Side-Chain Substitutions in a Minibinder Against a Protein Adenylyltransferase

The surface covered by this binder belongs to a protein adenylyltransferase, of which the sequence below may be a single domain. It is built mainly from helices, with a short strand and some loop residues completing it. Nonpolar side chains supply much of the area, and acidic side chains are scattered among them. A binder therefore meets two demands here: to cover the greasy patches and to answer the negative charges.

Target sequence: MITLEDARRVIREHFDELRKLYGVKDIEIFGSYARNEQRTDSDLDLLVEFEQPVGLLTISMLQVHLSELLGVEVDVVPKNSLRKELWDEVSREAVKV

Starting binder, a minibinder of 84 residues: MKFLRKLLSNAVKKVRKTDYIEEFTIKNGDFEFVIKYDSYKDELKIKIRSPDGEDEIPFKTSDYENLYALVKKAIRIIRKYIEQ

Predicted complex (target, then binder):
Amino acid sequence: MITLEDARRVIREHFDELRKLYGVKDIEIFGSYARNEQRTDSDLDLLVEFEQPVGLLTISMLQVHLSELLGVEVDVVPKNSLRKELWDEVSREAVKV
Amino acid sequence: MKFLRKLLSNAVKKVRKTDYIEEFTIKNGDFEFVIKYDSYKDELKIKIRSPDGEDEIPFKTSDYENLYALVKKAIRIIRKYIEQ
Repeated sequence: MITLEDARRVIREHFDELRKLYGVKDIEIFGSYARNEQRTDSDLDLLVEFEQPVGLLTISMLQVHLSELLGVEVDVVPKNSLRKELWDEVSREAVKV
Repeated sequence: MKFLRKLLSNAVKKVRKTDYIEEFTIKNGDFEFVIKYDSYKDELKIKIRSPDGEDEIPFKTSDYENLYALVKKAIRIIRKYIEQ
């Protein structure tokens, strides 16, 4: 099980390749990892802003790529897809990478 | 070093002129792999090129729980070609 700071460090170390390959502009961590409440089987929840709109293949490839880098299951939520009911909660807890 | 990170370090994303098609091209040694997804048809294909020829593996996305699961399958197939 990795920590929030481990996840931030690894993502930062690889950020240039994520930007070049997937068009990632910004990544924030939310959910159990951001609250330091993750369990062994918790997914790492990422809120991702892209430089341009992307399709489902790009999102899926990014999830697989990040899961391999981090050794945990990753769930990518595009920032423009976040439901309005969750905006305040997610924004309050989200941690910038 | 994990296999997937090494593999993807040589990948190139291409977006075709239509908004419906995304593809990733991965070069590894003598192999070239293209993962293509057509969101209008909901179809994924892997094209595999080698010195000995070209192969294409189509997938029905309906046979999989989601596109993430299908992409993991596609990567596993690519690994088999490389590790022969």

No laboratory measurement stands behind what follows; the structures were predicted, and each effect was called from the prediction model's own score for the interface.

On the target, one helix contributes His14, Glu17, Leu21 and Tyr22, and helical residues from Leu56 to Leu69 supply most of the rest. Val54, Gly55 and Glu73 lie in loops, Val74 and Asp75 in a strand. The binder's first helix places Leu4, Arg5 and Leu8 against target residues His14, His65, Glu68 and Leu69. On its second strand, the Glu22 side chain hydrogen-bonds to the target backbone at Gly55, Leu57 and Thr58 and to Thr58 itself, while Phe24 covers Leu21, Tyr22, Leu57, Thr58 and Met61. Ile35 and Tyr37, on the third strand, meet Leu57. The second helix brings Leu67, Tyr68 and Val71 to the target's Leu56, Ser60, Met61, Gln63, Val64 and Glu73.

The first design changed tyrosine 68 to lysine. In the parent sequence, here the starting binder, Tyr68 lay against the target's Gln63 and Val64 and hydrogen-bonded to Glu73. The substitution is expected to enhance affinity, and it was carried forward. Lys68 kept Gln63, formed a salt bridge with Glu73, and hydrogen-bonded through its side chain to the backbone of Val74. A positive charge facing an acidic residue is the likely reason.

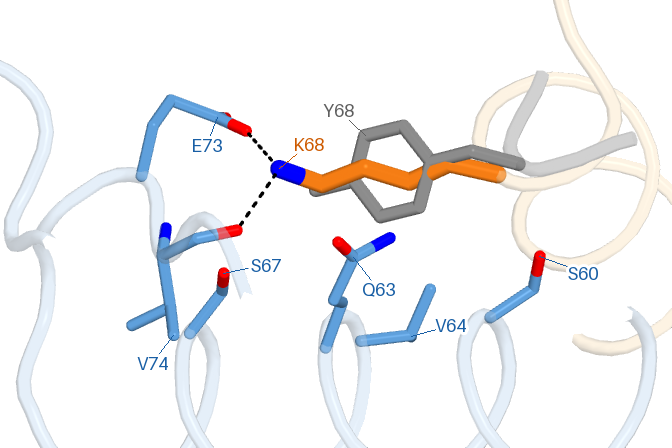
Close-up of tyrosine 68 to lysine, with the old side chain in gray, the new one in orange, and target residues Ser60, Gln63, Val64, Ser67, Glu73 and Val74 in blue. Each close-up shows one of several predicted models, with close polar atoms joined by dashes; the discussion ignores those that don't recur across predictions.

The next design combined leucine 8 to proline, on the first helix, with isoleucine 35 to valine, on the third strand. Leu8 had rested on the target's His65, and Ile35 on its Leu57 and Met61. Together the substitutions are expected to reduce affinity, so the parent sequence stayed as it was. Pro8 made no lasting contact, and Val35 kept Leu57 but not Met61. Binder residues Ala11 and Phe24 also lost the target's Leu21. Valine's smaller size may leave Met61 less well covered, but the two changes cannot be judged separately.

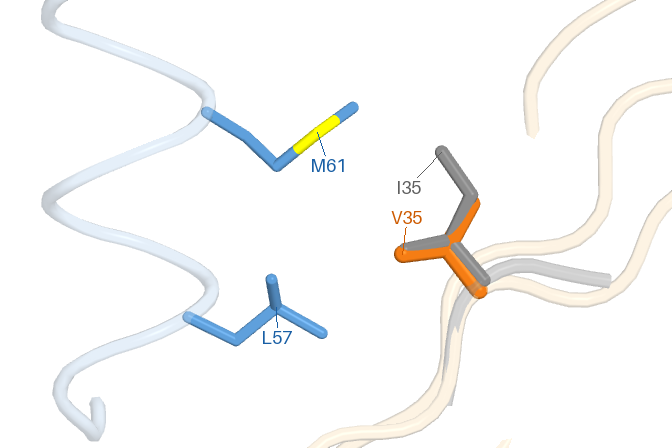
Close-up of isoleucine 35 to valine, with target residues Leu57 and Met61.

Two leucines were then replaced at once: leucine 4 to tyrosine on the first helix and leucine 67 to lysine on the second. Leu4 had touched the target's Val64 and Glu68, and Leu67 its Leu56 and Ser60. The predicted effect is strongly negative, and neither substitution was kept. Tyr4 in fact reached Val64, His65 and Glu68, whereas Lys67 kept only Leu56. A charged side chain is probably a poor match for a nonpolar neighbour such as Leu56, though the pair does not show which substitution did the harm.

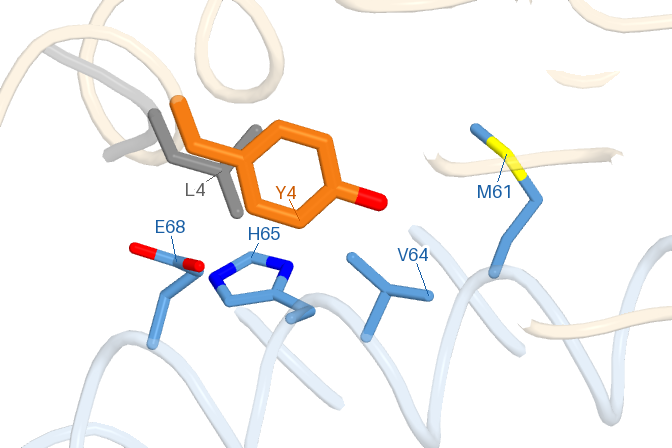
Close-up of leucine 4 to tyrosine, with target residues Met61, Val64, His65 and Glu68.

Another design changed methionine 1 to serine, in the loop at the start of the chain, and arginine 5 to serine, on the first helix. Met1 had only grazed the target's Glu68; Arg5 had lain against His14 and paired in a salt bridge with Glu17. This combination is expected to enhance affinity, and both serines entered the parent sequence beside Lys68. Ser1 made no lasting contact, Ser5 hydrogen-bonded to Glu17, and the backbone of Leu4 gained a hydrogen bond to Glu68. The contacts do not clearly explain the gain, since a salt bridge was given up, and the share of each serine is unknown.

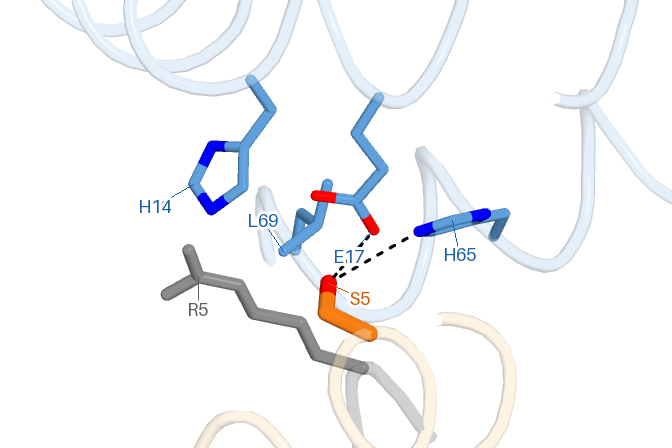
Close-up of arginine 5 to serine, with target residues His14, Glu17, His65 and Leu69.

Serine 9 to arginine came next, at a first-helix position that had no steady contact with the target. The predicted effect is neutral, and serine stayed. Arg9 brushed the target's Glu17. Elsewhere, Ser1 gained contact with Glu68, while Lys13 and Glu22 each lost a hydrogen bond at Thr58. Opposite charges should attract, but so light a touch on Glu17 probably adds little.

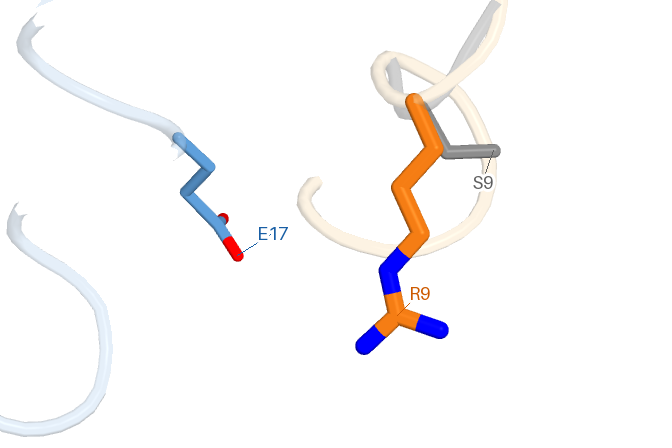
Close-up of serine 9 to arginine, with target residue Glu17.

Lysine 13 to valine altered the first strand, where the lysine had hydrogen-bonded to the target's Thr58. No meaningful change in affinity is predicted, and the parent sequence was retained. Val13 turned to Leu21 instead, while Leu4, Leu8 and Ala11 each lost a contact with the target. Contact between two nonpolar side chains may have made up for the missing hydrogen bond.

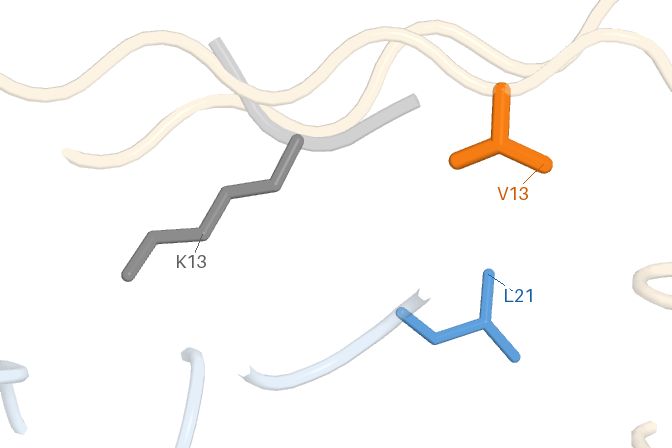
Close-up of lysine 13 to valine, with the old binder laid onto the new pose and target residue Leu21 shown.

In the following design, isoleucine 35 became tryptophan. The isoleucine had covered the target's Leu57 and Met61. This substitution is expected to reduce affinity, and it was not adopted. Trp35 still touched both residues, but Ala11 and Phe24 lost Leu21, and the backbone hydrogen bond from Leu4 to Glu68 disappeared. The likeliest reason is size, the larger side chain disturbing its surroundings even as it kept its own contacts.

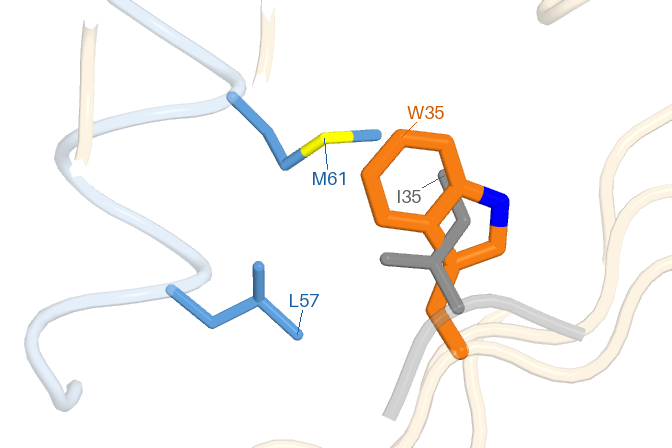
Close-up of isoleucine 35 to tryptophan, with target residues Leu57 and Met61.

Leucine 4 to glycine was paired with glutamate 22 to arginine. Leu4 had rested on the target's Val64, His65 and Glu68, with its backbone hydrogen-bonded to Glu68. The Glu22 side chain had hydrogen-bonded to the backbone from Gly55 through Thr58 and to Thr58 itself. A large loss of affinity is predicted, and the parent sequence was unchanged. The model could not place this variant on the target with confidence, so there are no new contacts to read. Arginine reverses the charge at position 22 and glycine strips away the side chain at position 4; either could matter.

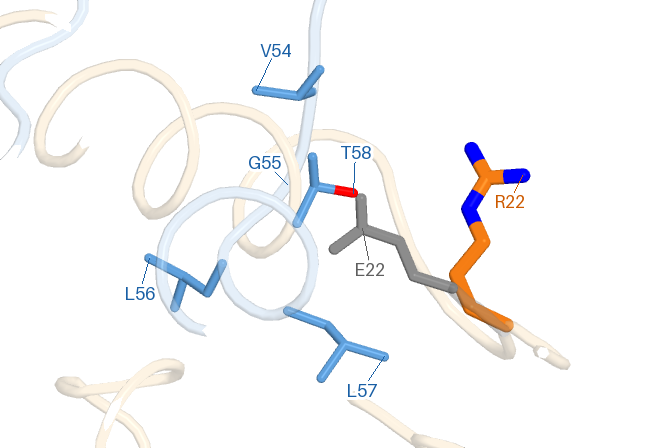
Close-up of glutamate 22 to arginine, with the variant laid onto the parent's pose and target residues Val54, Gly55, Leu56, Leu57 and Thr58 shown.

Serine 9 to arginine was also tried together with tyrosine 64 to arginine, in a loop. Neither original residue had a steady contact with the target. The pair is predicted to leave affinity essentially unchanged, and it was not carried forward. Neither arginine found a steady partner, and the shifts elsewhere matched those seen with Arg9 alone. Positions this detached from the target probably have little influence on it.

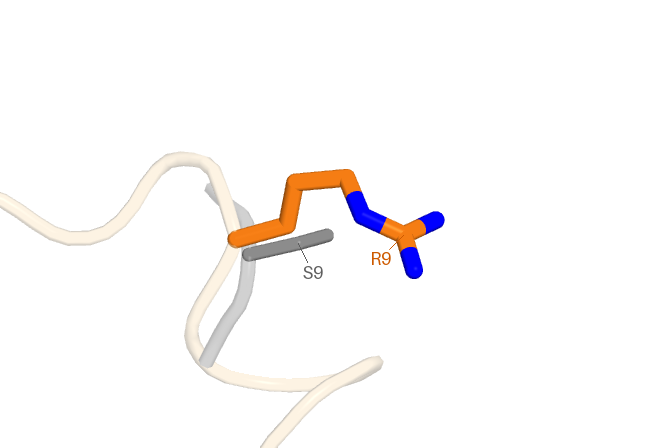
Close-up of serine 9 to arginine, with no target residue close enough to be drawn.

Lysine 36 to glutamine changed a third-strand residue that only skimmed the target's Leu57. The predicted effect is negligible, and lysine remained. Gln36 touched Leu57 just as lightly, while small rearrangements gave Leu8 contact with Met61 and cost Ala11 its contact with Leu21. With so little contact at stake, losing the positive charge seems not to matter.

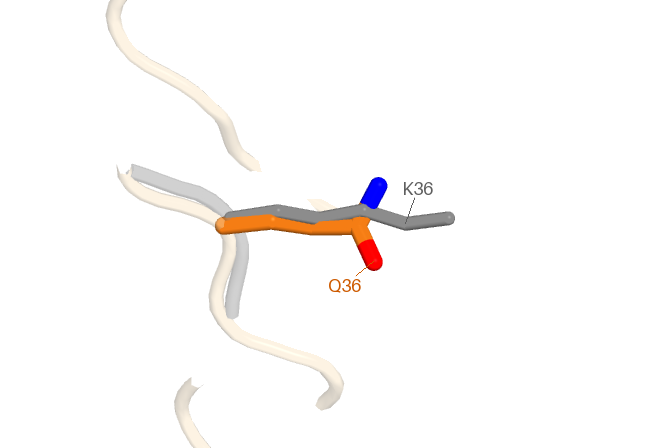
Close-up of lysine 36 to glutamine, with no target residue close enough to be drawn.

On the fourth strand, leucine 44 was changed to histidine. The leucine had made only marginal contact with the target's Leu57. The substitution is expected to reduce affinity, and leucine was retained. His44 had no steady contact. A more polar side chain probably suits the neighbourhood of Leu57 less well, though the small contact lost hardly accounts for the whole effect.

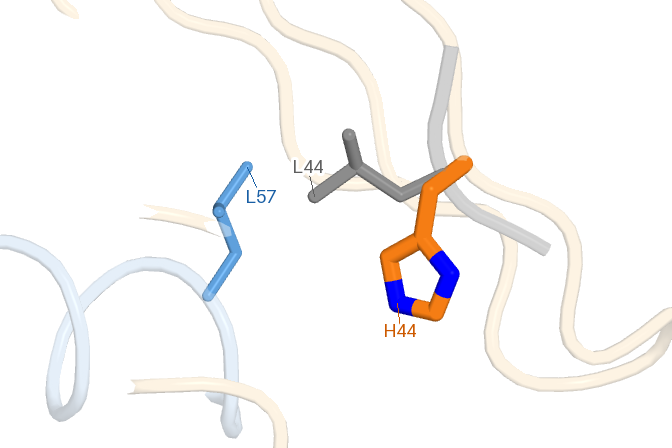
Close-up of leucine 44 to histidine, with target residue Leu57.

Glutamate 23 to leucine changed the second-strand residue next to Glu22. Glu23 had made no more than a glancing contact with the target's Leu57. Affinity is expected to fall sharply, and the parent sequence kept its glutamate. No reliable placement on the target was predicted for the variant. The old contacts do not explain so large an effect.

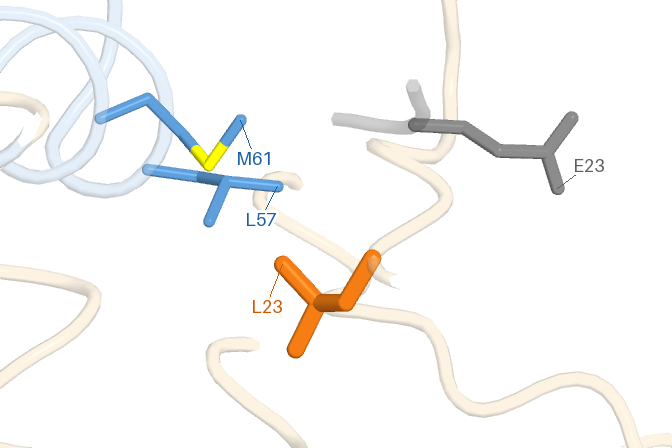
Close-up of glutamate 23 to leucine, with the variant laid onto the parent's pose and target residues Leu57 and Met61 shown.

Glutamate 22 to lysine was then tested alone. As before, the glutamate side chain held hydrogen bonds to the target backbone from Gly55 to Thr58 and to Thr58 itself, and lay against Gly55 and Leu57. The predicted effect is strongly negative, and the substitution was set aside. Lys22 merely brushed Leu57, the whole hydrogen-bond network was gone, and Phe24 lost Leu21. Reversing the charge most likely removed what this stretch of backbone had been paired with.

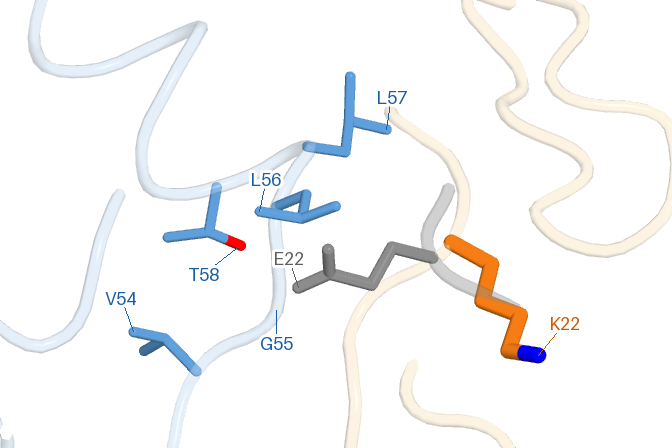
Close-up of glutamate 22 to lysine, with target residues Val54, Gly55, Leu56, Leu57 and Thr58.

A further design joined serine 5 to valine with lysine 72 to phenylalanine, on the second helix. Ser5 had hydrogen-bonded to the target's Glu17; Lys72 had lain against Val64 and formed a salt bridge with Glu73. Affinity is predicted to stay about level, and neither substitution was kept. Val5 met Glu68 and Leu69, and Phe72 met Val64 and Glu68. New nonpolar contacts may have balanced the polar ones lost, although a joint test could also hide opposing effects.

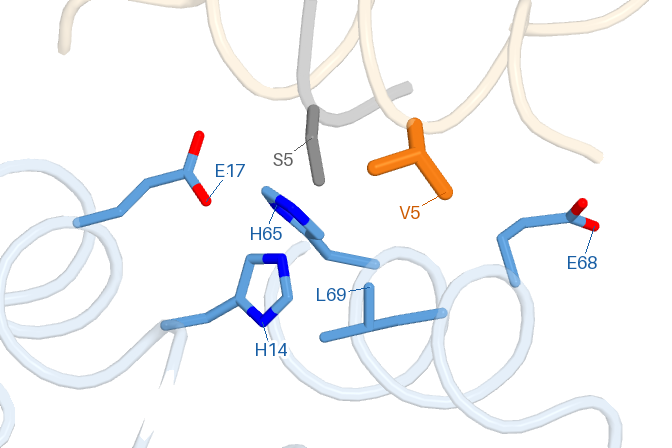
Close-up of serine 5 to valine, with target residues His14, Glu17, His65, Glu68 and Leu69.

Lysine 72 to glutamine tested that position by itself, starting from the same contacts with the target's Val64 and Glu73. It is expected to make no real difference to affinity, and lysine stayed. Gln72 kept Val64 but, being uncharged, lost the salt bridge. That salt bridge seems to add little, perhaps because Lys68 also pairs with Glu73.

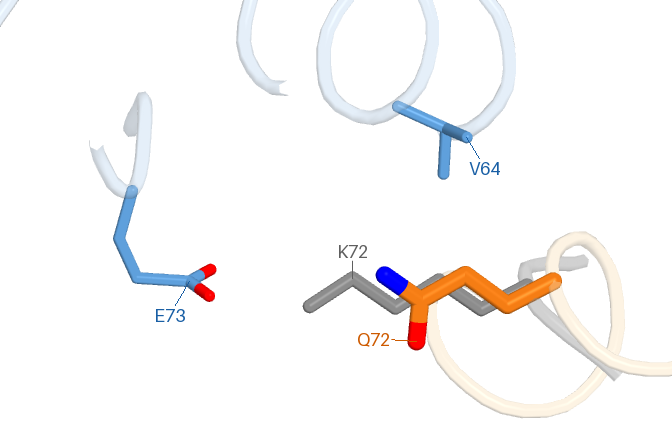
Close-up of lysine 72 to glutamine, with target residues Val64 and Glu73.

Leucine 4 to isoleucine was a conservative substitution at a residue touching the target's Val64, His65 and Glu68, with a backbone hydrogen bond to Glu68. The predicted effect is close to zero, and leucine was retained. Ile4 touched only Glu68, and the backbone hydrogen bond was absent. The two side chains are alike in size and polarity, which may be why the thinner set of contacts cost so little.

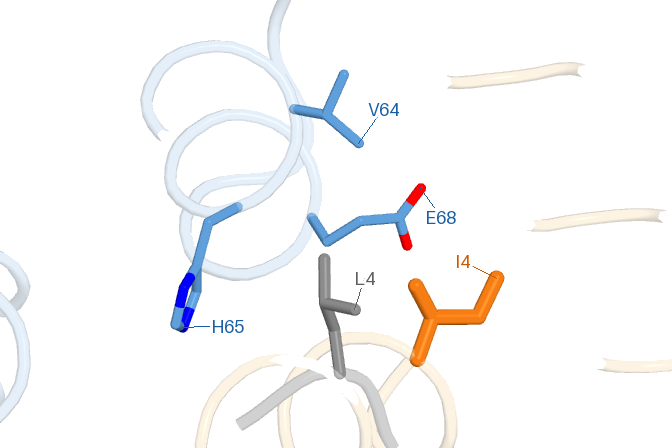
Close-up of leucine 4 to isoleucine, with target residues Val64, His65 and Glu68.

Phenylalanine 24 to tryptophan was combined with lysine 68 to arginine. Phe24 had covered the target's Leu21, Tyr22, Leu57, Thr58 and Met61. Lys68 had touched Gln63, paired with Glu73 and Asp75, and hydrogen-bonded to the backbone of Val74. The pair is predicted to be neutral, and the parent sequence was not altered. Trp24 kept all its partners except Leu21; Arg68 kept all of its own and added Val64. Each replacement preserves the essential character of the original, aromatic in one case and positively charged in the other.

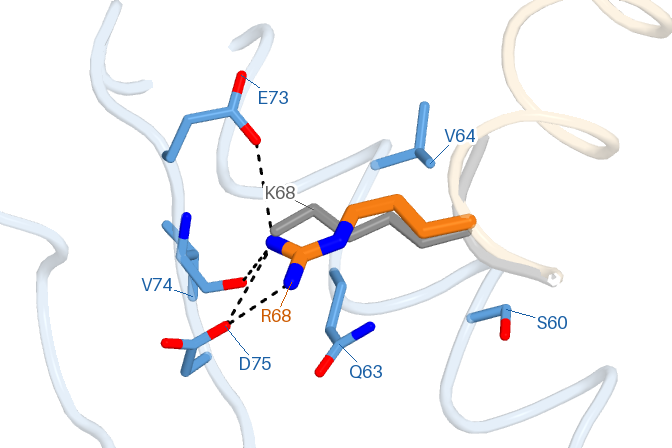
Close-up of lysine 68 to arginine, with target residues Gln63, Ser60, Val64, Glu73, Val74 and Asp75.

The best design overall therefore carries three substitutions: methionine 1 to serine, arginine 5 to serine, and tyrosine 68 to lysine. Its predicted affinity is far better than that of the starting binder, and its modelled interface is confident.

Best design: SKFLSKLLSNAVKKVRKTDYIEEFTIKNGDFEFVIKYDSYKDELKIKIRSPDGEDEIPFKTSDYENLKALVKKAIRIIRKYIEQ

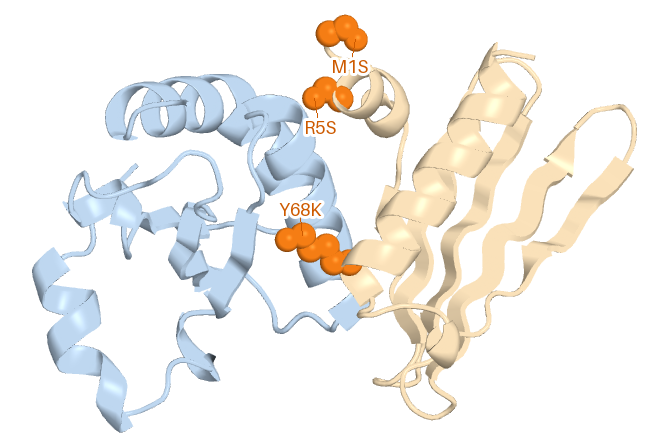
The whole complex of the best design, with the target in pale blue, the binder in pale orange, and the side chains that differ from the starting binder as orange spheres.

Taken together, the predictions favor a binder that answers this target's exposed backbone and acidic residues with the right charges and covers its nonpolar patches with side chains of suitable size. Position 22 calls for glutamate, facing the target backbone from Gly55 to Thr58; lysine alone was strongly unfavorable, and arginine failed in company with another change. Glutamate is also best kept at position 23, for reasons the contacts leave open. Position 68 favors a positive side chain near Glu73 and Asp75: lysine improved on tyrosine, and arginine appeared equivalent when tested beside Trp24.

Position 24 wants a large aromatic side chain against Tyr22, Leu57 and Met61. Position 35 suits isoleucine; tryptophan was unfavorable, and valine was so only alongside Pro8. Position 44 favors leucine over histidine. Position 4 accepts leucine or isoleucine, while the cases against tyrosine and glycine there, like that against lysine at position 67, rest on combined changes.

Positions 9, 13, 36 and 72 look tolerant, and position 5 accepted valine in a neutral pair. What the predictions most advise avoiding is a positive charge at position 22 or a nonpolar leucine at position 23. They also caution against counting contacts alone, since Trp35 kept its own and was still predicted to bind less well.